# A nanobody against a lysine-rich site on a DUF6538 protein

A protein surface crowded with lysines poses an awkward chemical problem. Their charged tips attract carboxylates, but the side chains are flexible and well solvated, so a salt bridge may barely repay the water it displaces. This site, on a bacterial DUF6538 domain-containing protein, mixed lysines with acidic residues, aromatic rings and a loop with exposed backbone, and a binder had to accommodate them all.

Target sequence: MSKMGRLVRGGNVYYHRASIPADIKDSYPKSEKTFSLKTRDYREAVKLVRVAAVEVDLKFEEHRRKIAGQRLVQQARAVVEAEQRATKT

Starting nanobody: QVQLVESGGGLVQAGDSLRLSCAASGRTSSLDGMGWFRQAPGKERERVASIVIVFGTLDYADSVKGRFTISRDNAKRTLYLQMNTLKPEDTAVYYCAADTEEDIEYWGQGTQVTVSS

Predicted starting complex, target first:
């Protein structure tokens, strides 16, 4: 069993593999971020997977910010609509 | 560049089965994930099922587990959704979606599924 975080060997080639965090997973047509590092060399793969992991996590965080912003807009709209209904008696 | 075209939607009765197809064309070798989403009137779009192309990892929304099966025919570049034991709550426009390693997304135009009681 691999313990190198996200490094997985498929045949003779190494991959980055990580589950998409549950709070953002429903926005993707996939449940994990898995792709070839295009190397058979373990030492190269370790270096590549560390870079890949940072890039993937930054993209996950960018996605979280987008979702959070959408929720804030929806919440603000709901408050405005509720206030408008309350003033129409 | 990838084009996705859904087919197989229609009007069925509760308890019926229906199979949706999604034909993919273009640079489909770049795809990393494929899946089905649905949107009912007045509701947010929700993910129904997905497949990770490299390892074939499947994932399903809790509301469809045990009733729906996603599969892919790699040779024909076609994604399927087998929908069994359909319920009125499954009524929605169903969208095929795919993305790349760079998270570039492609969407079909959708196919209507209507389940009457």
């Amino acid at each position: 069993m691999s313990k190198m975080g996200r490094l997985v060997r498929g045949g003779n080639v190494y991959y980055h593999r990580a589950s998409i965090p549950a709070d953002i997973k429903d926005s993707y047509p996939k449940s994990e971020k898995t792709f070839s590092l295009k190397t058979r060399d373990y030492r190269e793969a370790v270096k590549l997977v560390r870079v890949a992991a940072v890039e993937v996590d930054l993209k996950f965080e960018e996605h979280r910010r987008k979702i959070a912003g959408q929720r804030l807009v929806q919440q603000a709209r709901a408050v405005v609509e509720a206030e408008q209904r309350a003033t129409k008696t | 560049q990838v084009q996705l075209v859904e087919s197989g939607g229609g009007l069925v009765q509760a308890g019926d089965s229906l199979r949706l197809s999604c034909a993919a064309s273009g640079r489909t070798s770049s795809l990393d994930g494929m899946g089905w989403f649905r949107q009912a009137p007045g509701k947010e779009r929700e993910r129904v099922a997905s497949i990770v192309i490299v390892f074939g990892t499947l994932d399903y929304a809790d509301s469809v587990k045990g009733r729906f099966t996603i599969s892919r025919d790699n040779a024909k570049r076609t994604l399927y959704l087998q929908m069994n034991t359909l319920k009125p709550e499954d009524t929605a426009v169903y969208y095929c979606a795919a993305d790349t390693e760079e998270d570039i997304e492609y969407w079909g135009q959708g196919t209507q599924v209507t389940v009457s009681s």

Residues were numbered sequentially along each chain, without an antibody numbering scheme. All structures and effects came from computational prediction, and none was confirmed by experiment.

In the starting model, the target's loop from Tyr28 to Ser31 lay against the nanobody's Phe37, Ser50 and Asp99. The binder's Asp32, Asp99 and Asp103 formed salt bridges with target Lys30, while CDR2 reached across the neighboring strands. Each mutant was built on the best design up to that point, called the template, and compared with it.

## The acidic residues and the lysine face

The change E102Y in CDR3 made predicted affinity fall sharply. The binder's Glu102 had only grazed target Lys33 and Lys59, whereas the tyrosine packed against target Phe35, Glu55 and Val56 and hydrogen-bonded to Glu55. Elsewhere, however, the binder lost the salt bridge from Asp32 to target Lys30, along with the hydrogen bonds from Met34 and Arg47 to the backbone of target Pro29 and Lys25, respectively. The ring seemed to have gained its new contacts by shifting the binder's grip on the central loop.

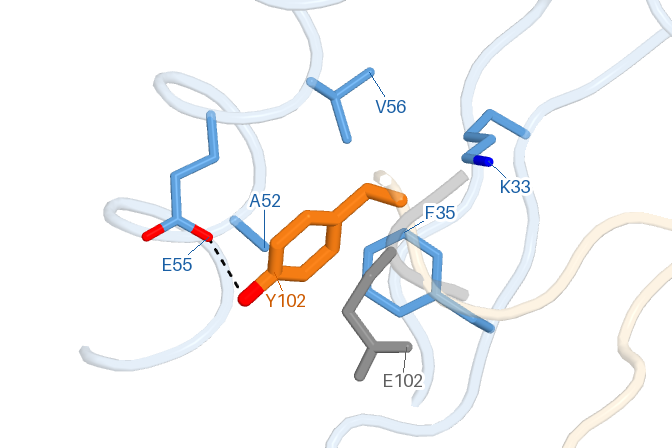
E102Y near target Lys33, Phe35, Glu55 and Val56, with the old binder laid onto the new pose and, as in all close-ups, the old side chain gray, the new one orange and target residues blue. Only one of the repeated predictions is pictured each time, with dashes for its possible hydrogen bonds; the text goes by what most predictions agree on, which may be fewer bonds.

With D32T in CDR1 and L58I in CDR2, the mutant came out far behind in the prediction. The binder's Asp32 had paired with target Lys30, while Leu58 had no consistent target contact. The mutant could not be docked with confidence, so its contacts were unknown. Both new side chains branch at the beta carbon and might have strained the local backbone, but neither change could be blamed separately.

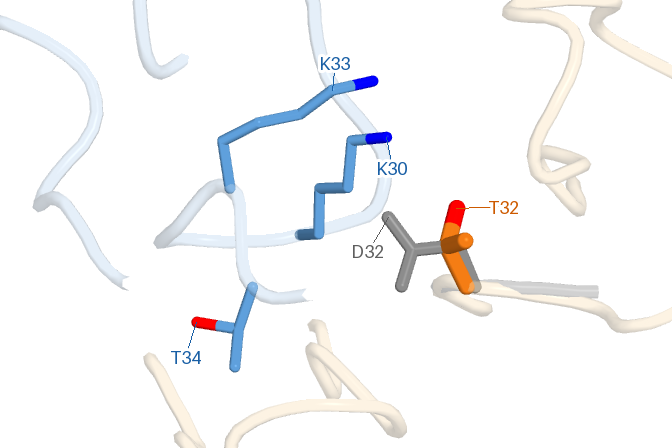
D32T beside target Lys30, Lys33 and Thr34, with the mutant laid onto the template's pose.

D59Q, also in CDR2, greatly weakened the modelled interaction. The binder's Asp59 had formed a salt bridge with target Lys25 and rested against Ser31, and with glutamine the model found no reliable binding arrangement. Glutamine can still form hydrogen bonds but is longer and neutral, which suggested that this spot needed the charge, the short reach or both.

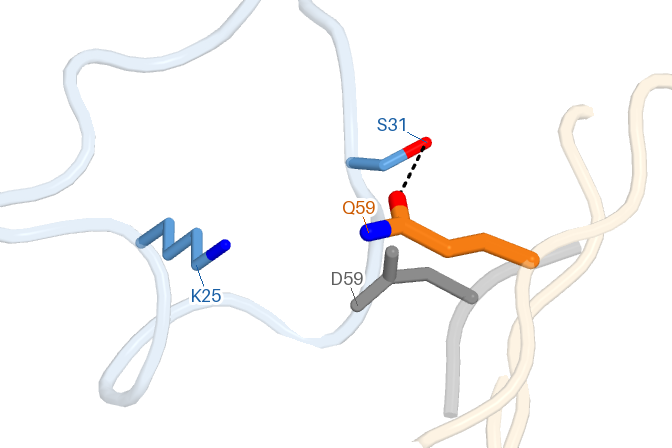
D59Q with target Lys25 and Ser31.

When A97R and E102R were introduced together in CDR3, predicted affinity was lower. The binder's Ala97 had just brushed target Pro29, and Arg97 packed against it, while Arg102 made no lasting contact. Binder Glu101 gained a salt bridge to target Lys38, but the hydrogen bonds from Met34 to the Pro29 backbone and from Arg47 to the Lys25 backbone disappeared again, as did the packing of Phe37 on target Tyr28. Crowding at the proline or added positive charge near a basic surface could have been responsible. The starting design remained the template.

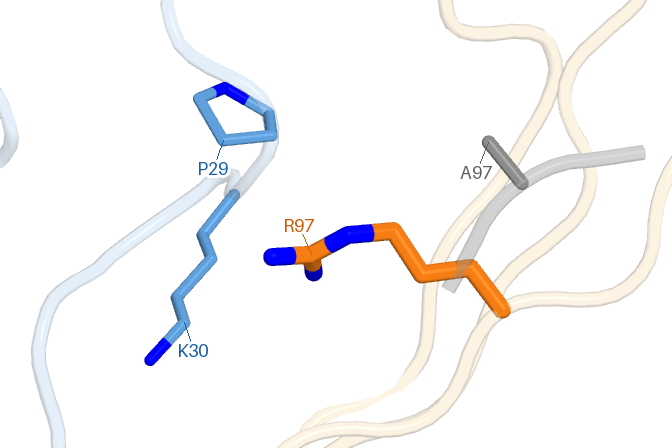
A97R next to target Pro29 and Lys30.

## The CDR2 tip and the pocket around the target loop

F55N, at the tip of CDR2, improved the modelled interface. The binder's Phe55 had lain across target Val8, Tyr15, Arg17 and Thr34. Asparagine gave up that packing and hydrogen-bonded to target Glu32, while binder Thr57 lost its hydrogen bonds to Arg17 and Glu32. A small amide plausibly suited this partly charged surface better than a bulky ring, even though it covered less of it. This mutant became the template.

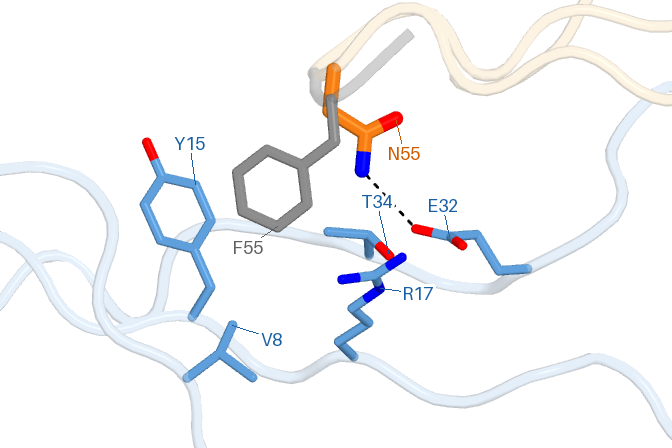
F55N among target Val8, Tyr15, Arg17, Glu32 and Thr34.

Combining T57I in CDR2 with D99L in CDR3 left predicted affinity much lower. The binder's Thr57 had packed against target Glu32, and Asp99 had both packed on Pro29 and Lys30 and paired with the lysine's charge. No dependable complex was predicted for the mutant. Leucine is close to aspartate in shape but cannot compensate a charge, making D99L a reasonable suspect, although the extra bulk at position 57 could also have mattered.

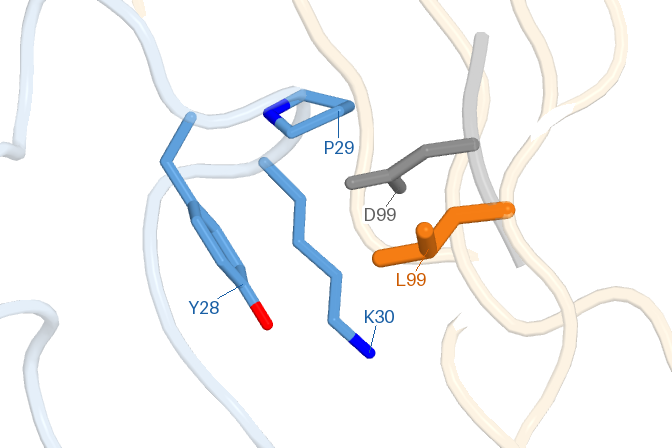
D99L against target Tyr28, Pro29 and Lys30.

The pair D32A and T57V came out ahead in the prediction. The binder's Ala32 only skimmed target Lys30, where the aspartate had made a salt bridge, and Asp103 also lost its bridge to that lysine. Val57 packed on target Glu32 just as the similarly shaped threonine had. With Asp99 still serving Lys30, further carboxylates there may have cost more in desolvation and mutual repulsion than they returned, though this mutant alone could not separate the changes. Both were carried forward with Asn55 as the new template.

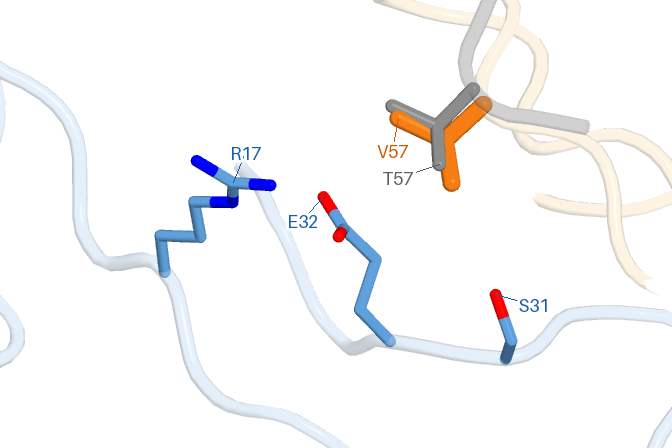
T57V beside target Arg17, Ser31 and Glu32.

Under N55Y, the modelled interface deteriorated severely. The binder's Asn55 had hydrogen-bonded to target Glu32, and the tyrosine mutant had no trustworthy pose. Tyrosine can also donate a hydrogen bond, but from the far end of a large, rigid ring, so it probably could not take the amide's place.

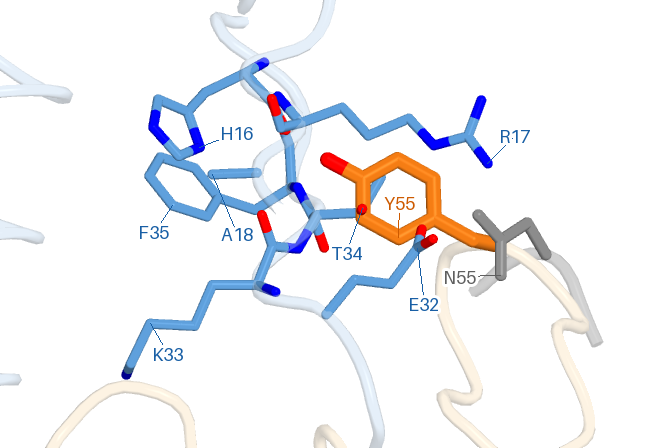
N55Y near target Arg17, Glu32, Thr34 and their neighbors, with the mutant laid onto the template's pose.

Predicted affinity fell steeply for G35R in CDR1 together with D99L. The binder's Gly35 had lain at the edge of contact with target Pro29, and Asp99 had held Pro29 and Lys30. The model could not place this mutant confidently. Arginine probably needed far more room than glycine left, and leucine again removed the lysine's charged partner. D99L had now appeared in two heavily penalized mutants, but never alone.

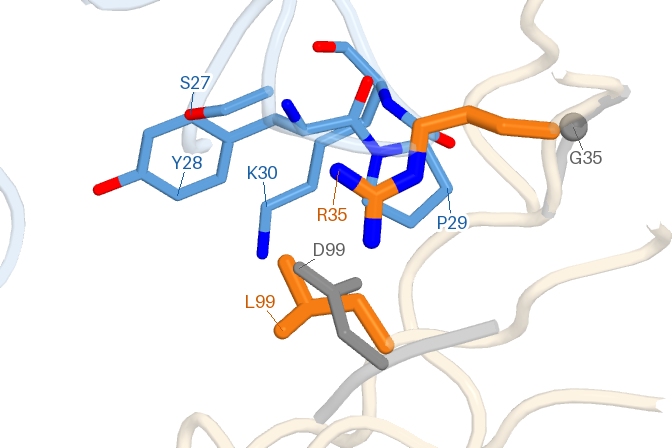
G35R and D99L around target Ser27, Tyr28, Pro29 and Lys30, with the mutant laid onto the template's pose.

The reversion N55F made the modelled interaction much weaker. Phenylalanine traded the hydrogen bond to target Glu32 for its former packing on Val8, Tyr15, Arg17 and Thr34, and binder Val54 regained target Tyr15. At the other end of the interface, binder Arg47 lost its hydrogen bonds to the backbone of target Lys25 and Tyr28, and Phe37 lost contact with target Ser27. As with Tyr102, seating a peripheral ring appeared to loosen the hold on the loop, here at a high predicted cost. The template kept Asn55.

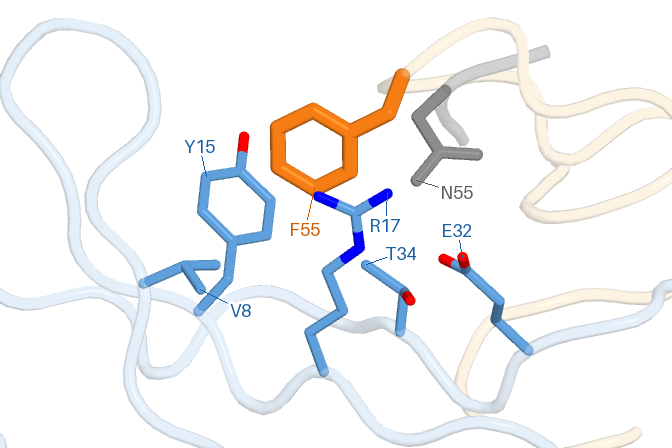
N55F with target Val8, Tyr15, Arg17, Glu32 and Thr34.

## The CDR3 flank and the CDR2 strands

D103Y and E105L, both in CDR3, put the mutant far behind the template in the prediction. The binder's Asp103 had formed a salt bridge with target Lys33, and Glu105 another with Lys66. Neither new side chain carried a charge, and no convincing docked structure emerged. Losing charge complementarity along this flank was a plausible cause, as was the bulk of the tyrosine.

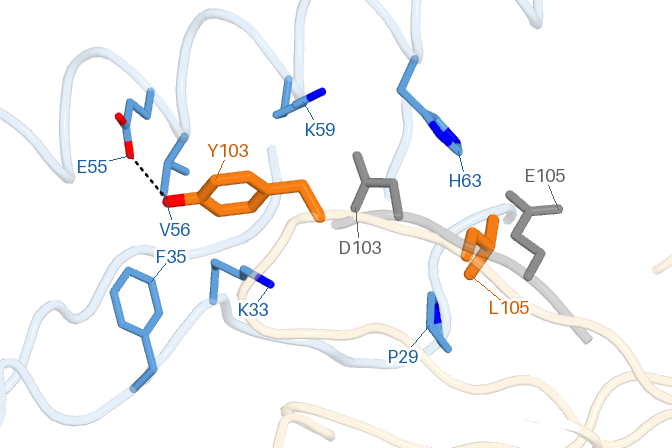
D103Y and E105L with target Lys33, Phe35, Lys59, His63 and nearby residues.

Reversing an earlier change with V57T left predicted affinity essentially unchanged. Threonine and valine at this binder position both packed on target Glu32, so a hydroxyl in place of a methyl group made little difference. This implied that D32A had supplied most of the gain when it was paired with T57V. The template retained Val57.

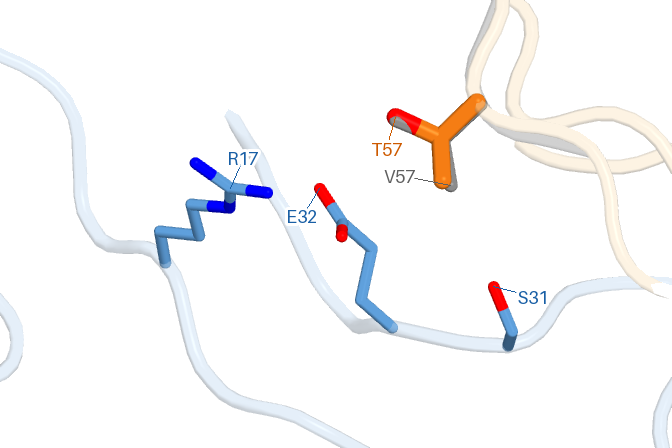
V57T next to target Arg17, Ser31 and Glu32.

For I51F in CDR2 with T100I in CDR3, the modelled interface deteriorated badly. The binder's Ile51 had made only marginal contact with target Pro29 and Lys30, and Thr100 had hydrogen-bonded to Lys30 through the backbone. The mutant's placement was too uncertain to interpret. Isoleucine could in principle have kept a backbone bond, so the old contacts did not explain the result, and a distortion of either CDR was possible.

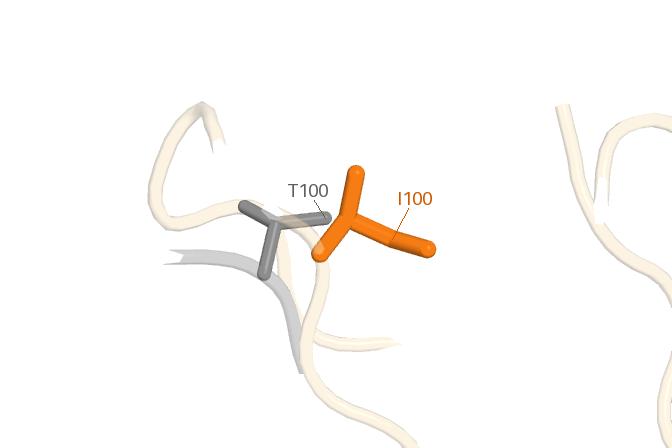
T100I, with the mutant laid onto the template's pose and no target residue close enough to be drawn.

I51D on its own also gave a much lower predicted affinity. It removed little direct contact, since the binder's Ile51 had scarcely reached target Pro29 and Lys30, yet the prediction no longer settled on a credible complex. This residue usually points into a nanobody's core, where a carboxylate would be poorly tolerated. The change may therefore have unsettled the strand carrying binder Ser50 and Val52, both of which packed on the target.

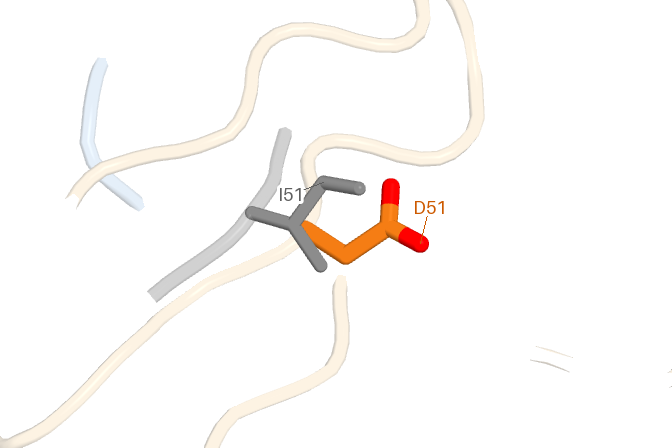
I51D, with no target residue near enough to be drawn.

S30I in CDR1 with E105A in CDR3 left the modelled interaction about as strong as before. Neither serine nor isoleucine at binder position 30 engaged the target consistently, and Ala105 gave up the salt bridge to target Lys66. Binder Arg47 exchanged its hydrogen bond to the target's Lys25 backbone for one to the Lys30 backbone and lost a salt bridge with Asp26. The Lys66 bridge thus looked dispensable, which shifted suspicion for the D103Y and E105L result toward position 103 without proving it. Neither change was kept.

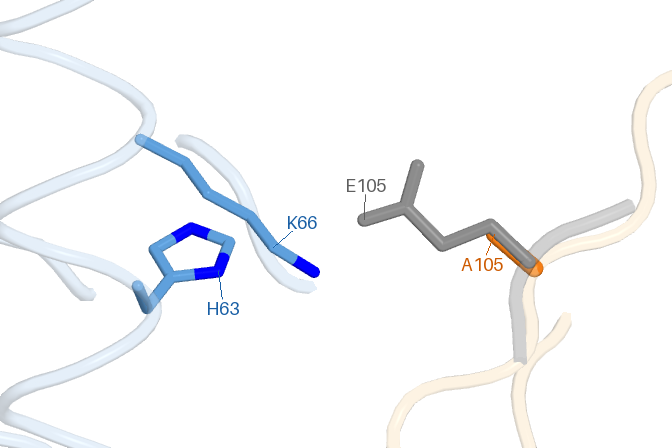
E105A near target His63 and Lys66.

The CDR3 changes A97I and D99N together caused a large fall in predicted affinity. The binder's Ala97 had lightly touched target Pro29, beside the salt bridge from Asp99 to Lys30, and the mutant yielded no reliable pose. Asparagine preserved the aspartate's shape without its charge, while isoleucine added bulk near the proline. Either could have disrupted the fit around the loop.

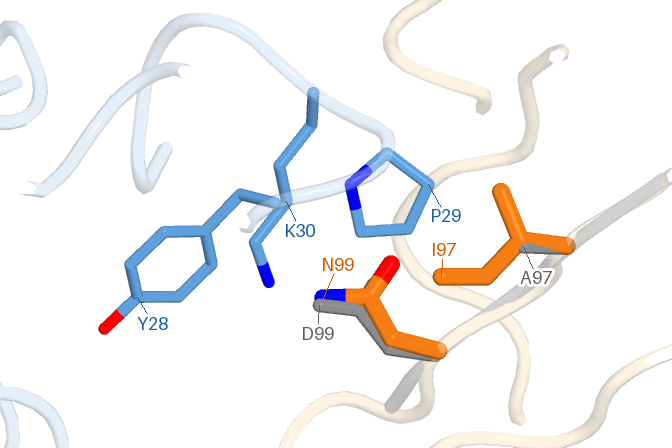
A97I and D99N beside target Tyr28, Pro29 and Lys30, with the mutant laid onto the template's pose.

With D59F, the modelled interaction became far weaker. The binder's Asp59 had bridged to target Lys25 and packed on Ser31, and the phenylalanine mutant could not be positioned with any certainty. A polar replacement and an aromatic one had now fared similarly. Both were neutral and larger than aspartate, which supported a need for a compact acid here.

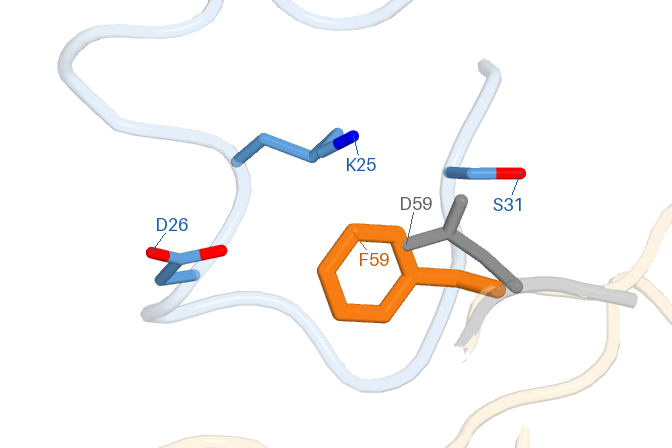
D59F with target Lys25, Asp26 and Ser31, the mutant laid onto the template's pose.

## The complete interface

The best design carried D32A, F55N and T57V. It came out far ahead of the starting nanobody in the prediction, and its interface was modelled with confidence.

Final nanobody: QVQLVESGGGLVQAGDSLRLSCAASGRTSSLAGMGWFRQAPGKERERVASIVIVNGVLDYADSVKGRFTISRDNAKRTLYLQMNTLKPEDTAVYYCAADTEEDIEYWGQGTQVTVSS

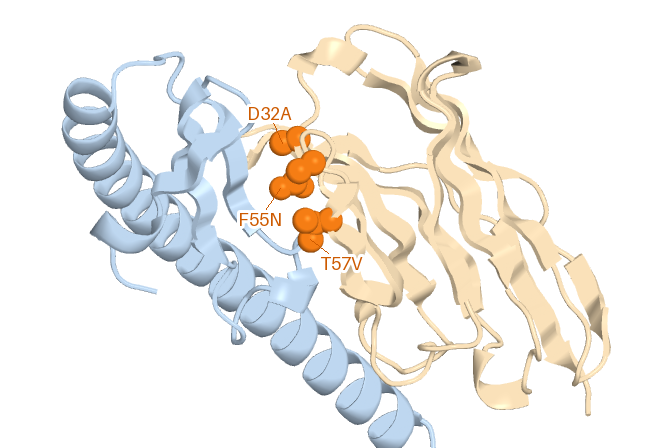
The whole final complex, with the target pale blue, the binder pale orange and the side chains that differ from the start as orange spheres.

## What this target wants from a binder

The predictions favored a close grip on the target's stretch from Lys25 to Lys33. The binder's Phe37, Ser50 and Val52 supplied packing, Arg47 hydrogen-bonded to the target's main chain, and Met34, Thr100 and Glu101 contributed backbone hydrogen bonds. Most of these positions were never varied, so their roles were inferred from the models.

Selectively placed acids were favored over simply more of them. Asp59, facing target Lys25, had the clearest support. Asp99 at Lys30 and Asp103 at Lys33 also looked worth keeping, although they were only changed alongside other residues. Alanine appeared preferable to aspartate at binder position 32, and Glu105 seemed optional. In CDR2, the predictions favored a small polar Asn55 directed at target Glu32, accepted either valine or threonine at position 57, and supported keeping Ile51.

The predictions disfavored aromatic rings at binder positions 55, 59 and 102, and a charge at position 51. Less conclusively, they argued against enlarging Gly35 or Ala97 beside target Pro29. New packing at the rim did not pay in these models when it came at the expense of the hydrogen bonds to the target's backbone.